Researcher: The target is a homing endonuclease LAGLIDADG domain-containing protein from Bacillales, possibly just one domain: MIDFISDFLSGGVGFSTGVLDTRKIDSNIRLLRKKEWFKKIYENNQYYSLLIGNREVRAYLQSNFRVKRMIRNEKSQAKFLLLLNKKLKI

The starting nanobody, numbered sequentially along its chain, is: QVQLQESGGGLVQAGGSLRLSCAASGYTGFFLVTAWYRQAPGKEREFVAAITFLGRINYADSVKGRFTISRDNAKNTVYLQMNSLKPEDTAVYYCAASLIFSLSGKYYWGQGTQVTVSS

This is the structural model for those sequences.
């Protein structure tokens, strides 16, 4: 288990970015994988590494509301793609 | 660093076809916009076609119906299929790509490939 407990203990009372619900994040990723644009990302090794290992990307995907918007809304999809590109080492 | 390399240029007779390729190196993610531009001698560089990661495509009016832009995600390569070529299509063709969702931002540029269409 990666160190989610230490984030929690560090005073994440606001719960803005400190506590990651791995089950919820992975469930949201499964929903997004039904979309062709996201499947392309999931199948790319560098983006996949961000989806499973980058804290900011995973925190972004923890929001059910944000994920529901990403399924239908192109501007929301573009925002997420921009986040991913910012996190790639280039 | 990120580098773009065009290929597929050459000499072709009017009415012929060529397929240009734009391959990226030094970057293994996806560009959010990839575009083709061209520049004929003594003229300003002009927009030809663009494709976004989400699948939106735009063409310059002068090439609509004759040129087709496409993307091969497995190869991270963007293509320009040029059919029904005319002498006025003669130019150096440049590939440009952006990590942001904008054609007006800064691009990475290739070095260009010459396309010459003879009568």
């Amino acid at each position: 288990m990666i160190d989610f407990i230490s984030d929690f203990l560090s005073g994440g009372v606001g719960f803005s970015t400190g506590v990651l619900d791995t089950r919820k994040i992975d469930s949201n990723i499964r929903l997004l994988r039904k979309k062709e644009w996201f499947k392309k990302i999931y199948e790319n090794n560098q983006y996949y590494s961000l989806l499973i290992g980058n804290r900011e990307v995973r925190a972004y995907l923890q929001s059910n509301f944000r994920v529901k918007r990403m399924i239908r809304n192109e501007k929301s999809q573009a925002k997420f793609l921009l986040l991913l590109n910012k996190k790639l080492k280039i | 660093q990120v580098q773009l390399q065009e290929s597929g240029g050459g000499l072709v007779q009017a009415g012929g076809s060529l397929r240009l390729s734009c391959a990226a190196s030094g970057y293994t993610g996806f560009f959010l916009v990839t575009a083709w531009y061209r520049q004929a001698p003594g003229k300003e560089r002009e927009f030809v076609a663009a494709i976004t990661f989400l699948g939106r495509i735009n063409y310059a009016d002068s090439v609509k119906g004759r040129f087709t832009i496409s993307r091969d995600n497995a190869k991270n390569t963007v293509y320009l299929q040029m059919n029904s070529l005319k002498p006025e299509d003669t130019a150096v063709y440049y590939c440009a790509a952006s990590l942001i969702f904008s054609l007006s931002g800064k691009y990475y540029w290739g070095q260009g490939t010459q396309v010459t269409v003879s009568s």

Modeller: All structures and binding effects here are computed, not measured.

Researcher: In the binder's CDR1, F30 rests against target K40, N44 and Y47, and makes backbone hydrogen bonds to Y47 and N85. Is F30V likely to hurt the interaction?

Modeller: Yes, it is predicted to hurt, so the starting design stays. The mutant cannot be placed reliably on the target. Valine is probably too short to cover the surface that the phenyl ring spans.

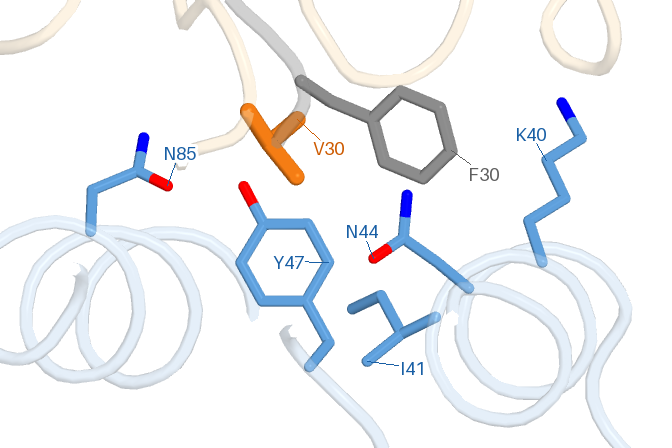
F30V laid onto the earlier pose, with the old side chain gray, the new one orange, and target K40, I41, N44, Y47 and N85 blue. These views use one predicted model apiece and draw its polar contacts as dashes; some don't hold up in repeat predictions, and the text doesn't count them.

Researcher: Binder L54, in CDR2, nestles among target W37, E74, Q77 and L81. How does L54I alter the interaction?

Modeller: The predicted interaction is diminished, and leucine stays. No dependable binding arrangement emerges. Isoleucine is the same size but branches nearer the backbone, which suggests that shape matters here as well as hydrophobicity.

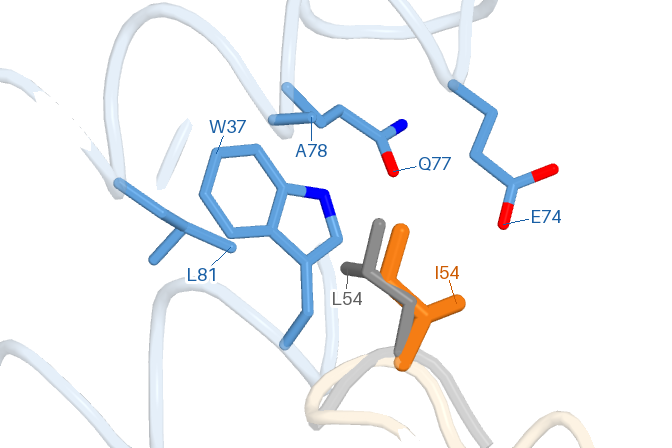
L54I laid onto the earlier pose, beside target W37, E74, Q77, A78 and L81.

Researcher: Its CDR2 neighbour F53 contacts target K40, I41 and L81. Is the F53L mutant a stronger binder than the best design so far?

Modeller: No, it is predicted to be weaker and is dropped. Its position on the target is uncertain. Leucine may lack the reach and flat face needed to bridge these helical residues.

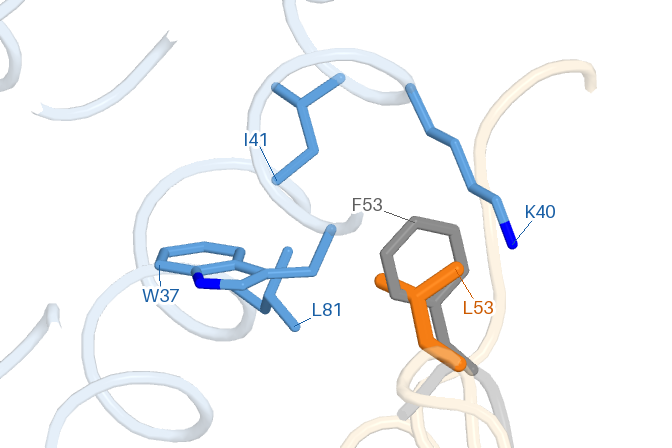
F53L with target W37, K40, I41 and L81.

Researcher: T28 in CDR1 hydrogen-bonds to target Q46 and has a backbone hydrogen bond to target N44. Is T28K expected to increase affinity?

Modeller: Yes, a large increase is expected, making this the best design so far. Lysine keeps the backbone bond to N44 and lies against Q46 instead of hydrogen-bonding to it. Its long aliphatic stem may offer a better packing surface while its charged tip stays in water.

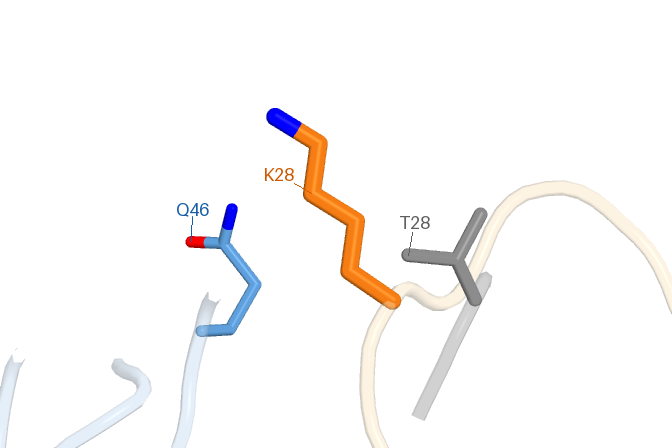
T28K beside target Q46, with the old binder laid onto the new pose.

Researcher: With T28K carried forward, binder L54 touches target W37, E74, Q77, A78 and L81. Is L54Y likely to harm binding?

Modeller: Yes, severe harm is predicted, so L54 remains. There is no trustworthy model of this complex. Tyrosine's large ring and hydroxyl probably fit poorly in a site that seems particular about leucine's shape.

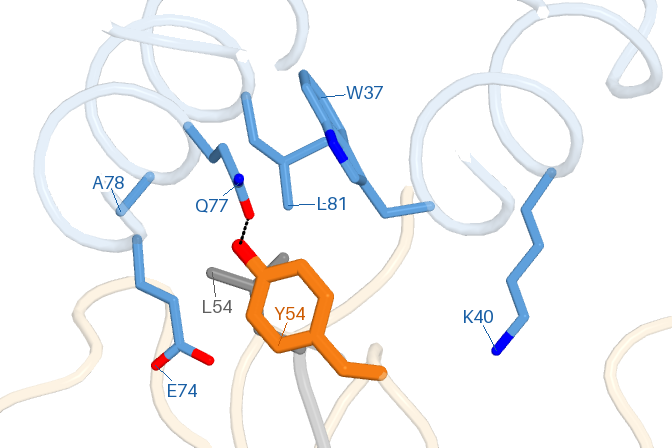
L54Y among target W37, K40, E74, Q77, A78 and L81.

Researcher: Y107, in the binder's CDR3, has no consistent contact with the target. What does Y107L do to the interaction?

Modeller: The modelled interaction is enhanced, and T28K+Y107L becomes the best design so far. Leucine makes no consistent contact either, so the contacts do not explain the gain. An effect on how CDR3 folds is one possibility.

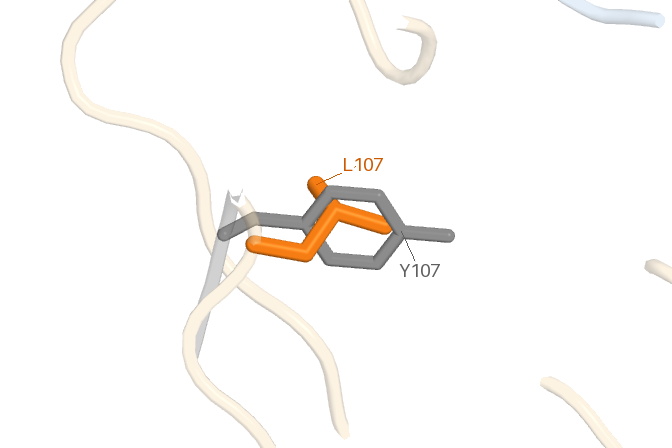
Y107L, with no target residue close enough to be drawn.

Researcher: L32 in CDR1 leans on target L81 and L82. Does the L32T mutant bind more strongly than the best design so far?

Modeller: No, it is predicted to bind far more weakly and is set aside. Threonine reaches only L81. Binder F30 also loses its contact with target I41 and its backbone bond to target N85, while binder L54 loses target L81. A shorter, polar side chain against these leucines seems to loosen the surrounding interface.

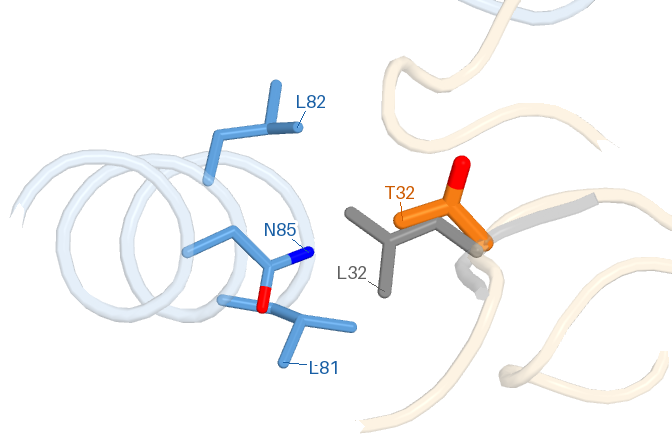
L32T with target L81, L82 and N85.

Researcher: V33, also in CDR1, makes no lasting target contact. Should we expect V33W to raise affinity?

Modeller: No, a large decrease is expected, and valine stays. The mutant has no reliable bound orientation, so contacts offer no explanation. Tryptophan's bulk might displace nearby binder loops that do meet the target.

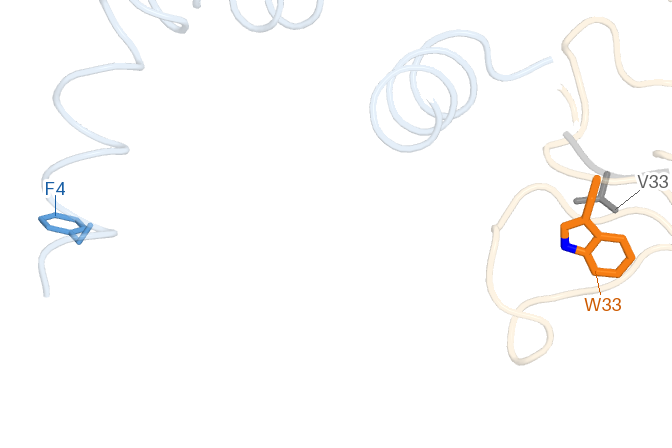
V33W with target F4.

Researcher: F101 in CDR3 covers target A78, L81 and L82. Is F101I likely to hurt the interaction?

Modeller: Yes, the predicted damage is large, so F101 is kept. Isoleucine retains only A78, and binder F30 loses touch with target I41. The aromatic ring apparently spans adjacent turns of the target helix in a way that a smaller, branched side chain cannot.

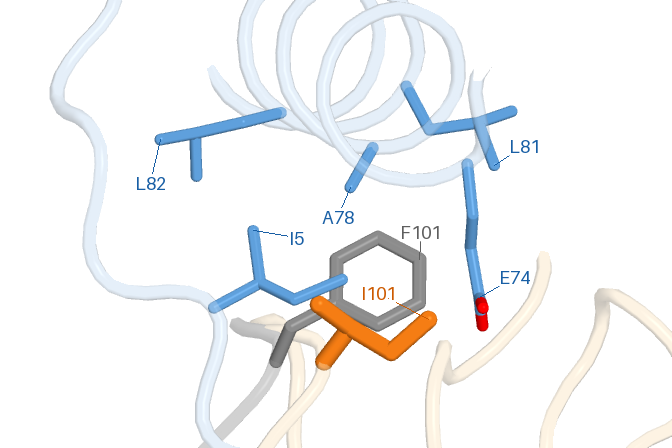
F101I with target I5, E74, A78, L81 and L82.

Researcher: In the best design so far, R56 of CDR2 forms a salt bridge with target E74. How does R56L change the interaction?

Modeller: The computed interaction is greatly diminished, and arginine stays. Leucine contacts target F4 but cannot pair with the glutamate's charge. The new hydrophobic contact seems a poor substitute for the salt bridge.

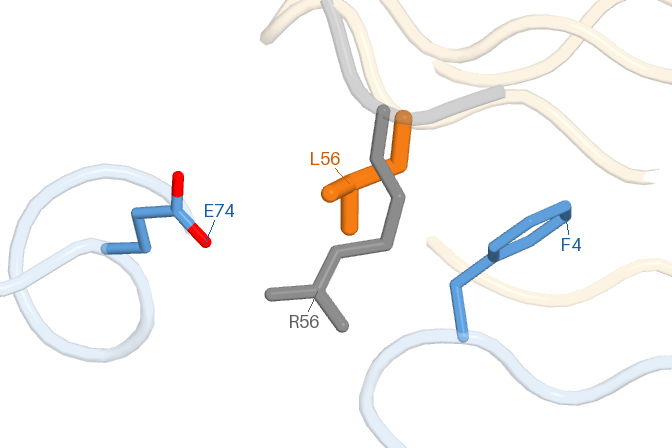
R56L with target F4 and E74.

Researcher: S102 in CDR3 has no stable partner on the target. Is the S102E mutant a stronger binder than the best design so far?

Modeller: No, it is predicted to be much weaker, so serine remains. No convincing complex emerges, and the contacts leave the cause open. A longer, negatively charged side chain might disturb CDR3 or be repelled by target D3.

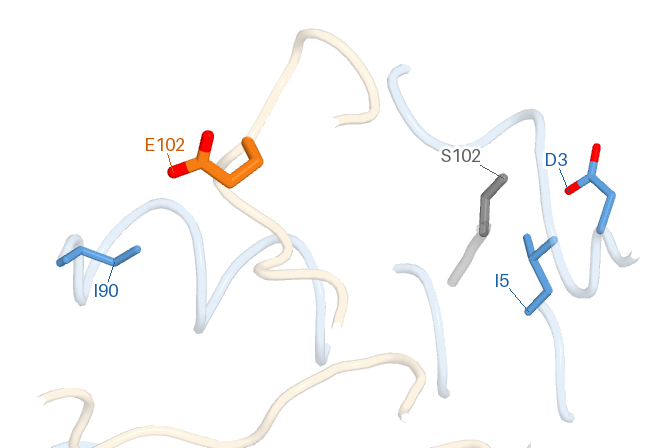
S102E laid onto the earlier pose, with target D3, I5 and I90.

Researcher: G29 in CDR1 only grazes target Y47 and L88. Is G29Y expected to increase affinity?

Modeller: No, a steep decrease is expected, and glycine is retained. How the mutant would sit on the target is unclear. There may be no room for a ring here, or the loop may need glycine's backbone freedom to position binder K28 and F30.

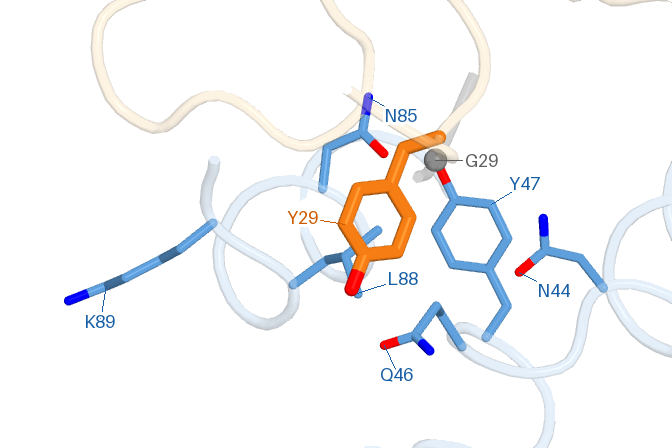
G29Y laid onto the earlier pose, with target N44, Q46, Y47, N85, L88 and K89.

Researcher: Returning to binder R56 and its salt bridge with target E74, is R56P likely to impair binding?

Modeller: Yes, weaker binding is predicted, and the replacement is not kept. Proline only brushes E74, and binder L54 loses its own contact with that residue. The missing charge pair is again a plausible cause, and proline may also reshape the loop.

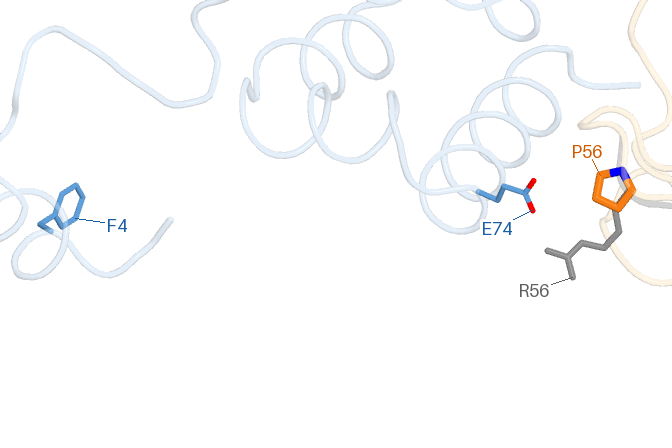
R56P with target F4 and E74.

Researcher: R56V replaces the same binder arginine that pairs with target E74. How does it affect the interaction?

Modeller: The predicted interaction is sharply diminished, so R56 stays. Like leucine, valine settles against target F4 and gives up the salt bridge. Three differently shaped, uncharged replacements all fare worse, which points to the value of arginine's charge and reach.

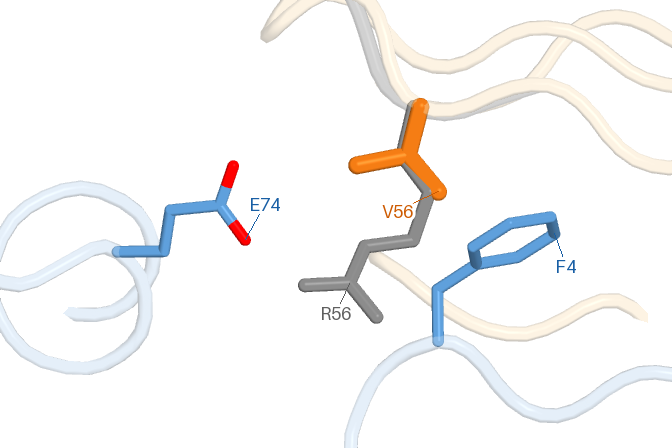
R56V with target F4 and E74.

Researcher: Binder L54 sits against target W37, E74, Q77, A78 and L81. Does the L54V mutant bind more tightly than the best design so far?

Modeller: No, its modelled binding is far weaker, and leucine stays. Valine keeps W37, E74 and Q77 but misses A78 and L81. Elsewhere, binder L32 gains target A78, and binder F53 trades target K40 for W37. Binder F30 loses target N44, and binder L99 loses its backbone bond to target N85. The binder may be shifting to accommodate a shorter side chain that, like isoleucine, branches close to the backbone.

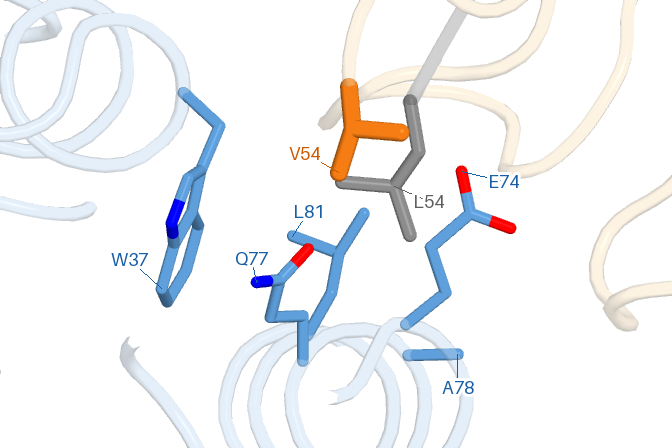
L54V with target W37, E74, Q77, A78 and L81.

Researcher: I100 in CDR3 touches target L82. Is higher affinity expected from I100T?

Modeller: Yes, a large increase is expected, and I100T joins the best design so far. Threonine still touches L82, so the contacts alone do not account for the gain. It may preserve the useful packing through its methyl group while its smaller size and hydroxyl better suit the surroundings.

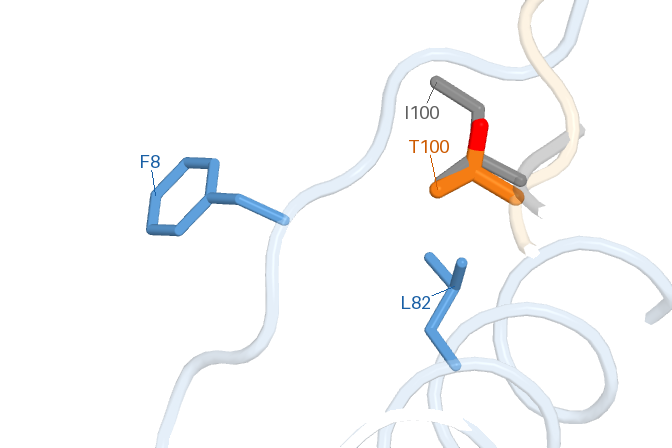
I100T with target F8 and L82.

Researcher: Beside that new threonine, binder F101 still lies across target A78, L81 and L82. Is F101L likely to hurt the interaction?

Modeller: Yes, it is predicted to hurt greatly, so phenylalanine is kept. Leucine holds only A78, just as isoleucine does. Hydrophobicity alone appears insufficient, and the ring's breadth is probably what reaches both target leucines.

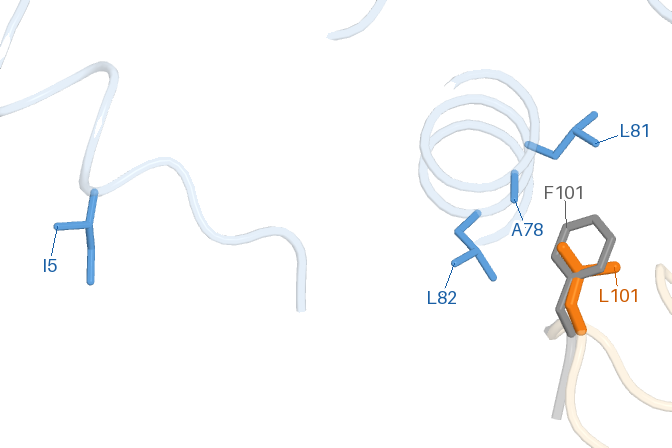
F101L with target I5, A78, L81 and L82.

Researcher: Which design ranks highest overall?

Modeller: T28K+Y107L+I100T ranks far above the starting design in the predictions, and its interface is modelled with confidence. Its sequence is: QVQLQESGGGLVQAGGSLRLSCAASGYKGFFLVTAWYRQAPGKEREFVAAITFLGRINYADSVKGRFTISRDNAKNTVYLQMNSLKPEDTAVYYCAASLTFSLSGKLYWGQGTQVTVSS

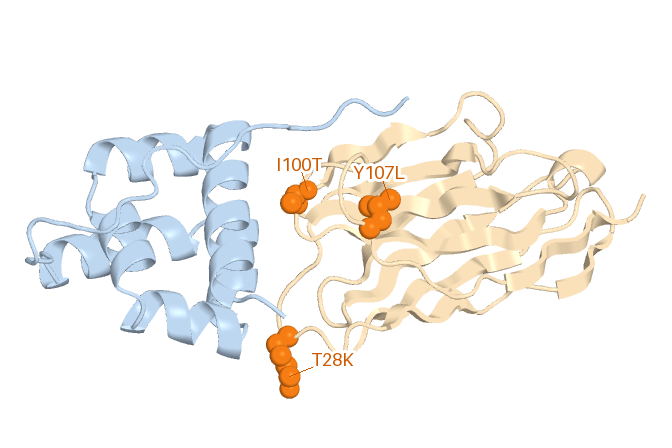
The whole final complex, with the target pale blue, the binder pale orange, and the side chains of T28K, Y107L and I100T as orange spheres.

Researcher: What does this target want from a binder?

Modeller: The predictions favor closely fitted hydrophobic side chains against its helices. That means phenylalanine at binder position 30 over target K40, I41, N44 and Y47, at 53 between target K40, I41 and L81, and at 101 across target A78, L81 and L82. Leucine is preferred at binder positions 32 and 54, both of which also meet target L81.

Around that core, they favor arginine at binder position 56 to pair with target E74, lysine at 28 alongside target Q46, and threonine over isoleucine at 100 against target L82. Leucine is favored over tyrosine at binder position 107, apparently indirectly. Binder Y27, F30 and L99 all hydrogen-bond to target N85, and framework N73 touches target K40, though no mutant tests Y27, L99 or N73.

The predictions argue against trading the three phenylalanine rings for smaller aliphatic groups, changing the size or branching of binder L54, making L32 small and polar, or removing the charge of R56. They also disfavor large rings at binder G29 and V33 and glutamate at S102, so a position with little target contact is not necessarily free to change.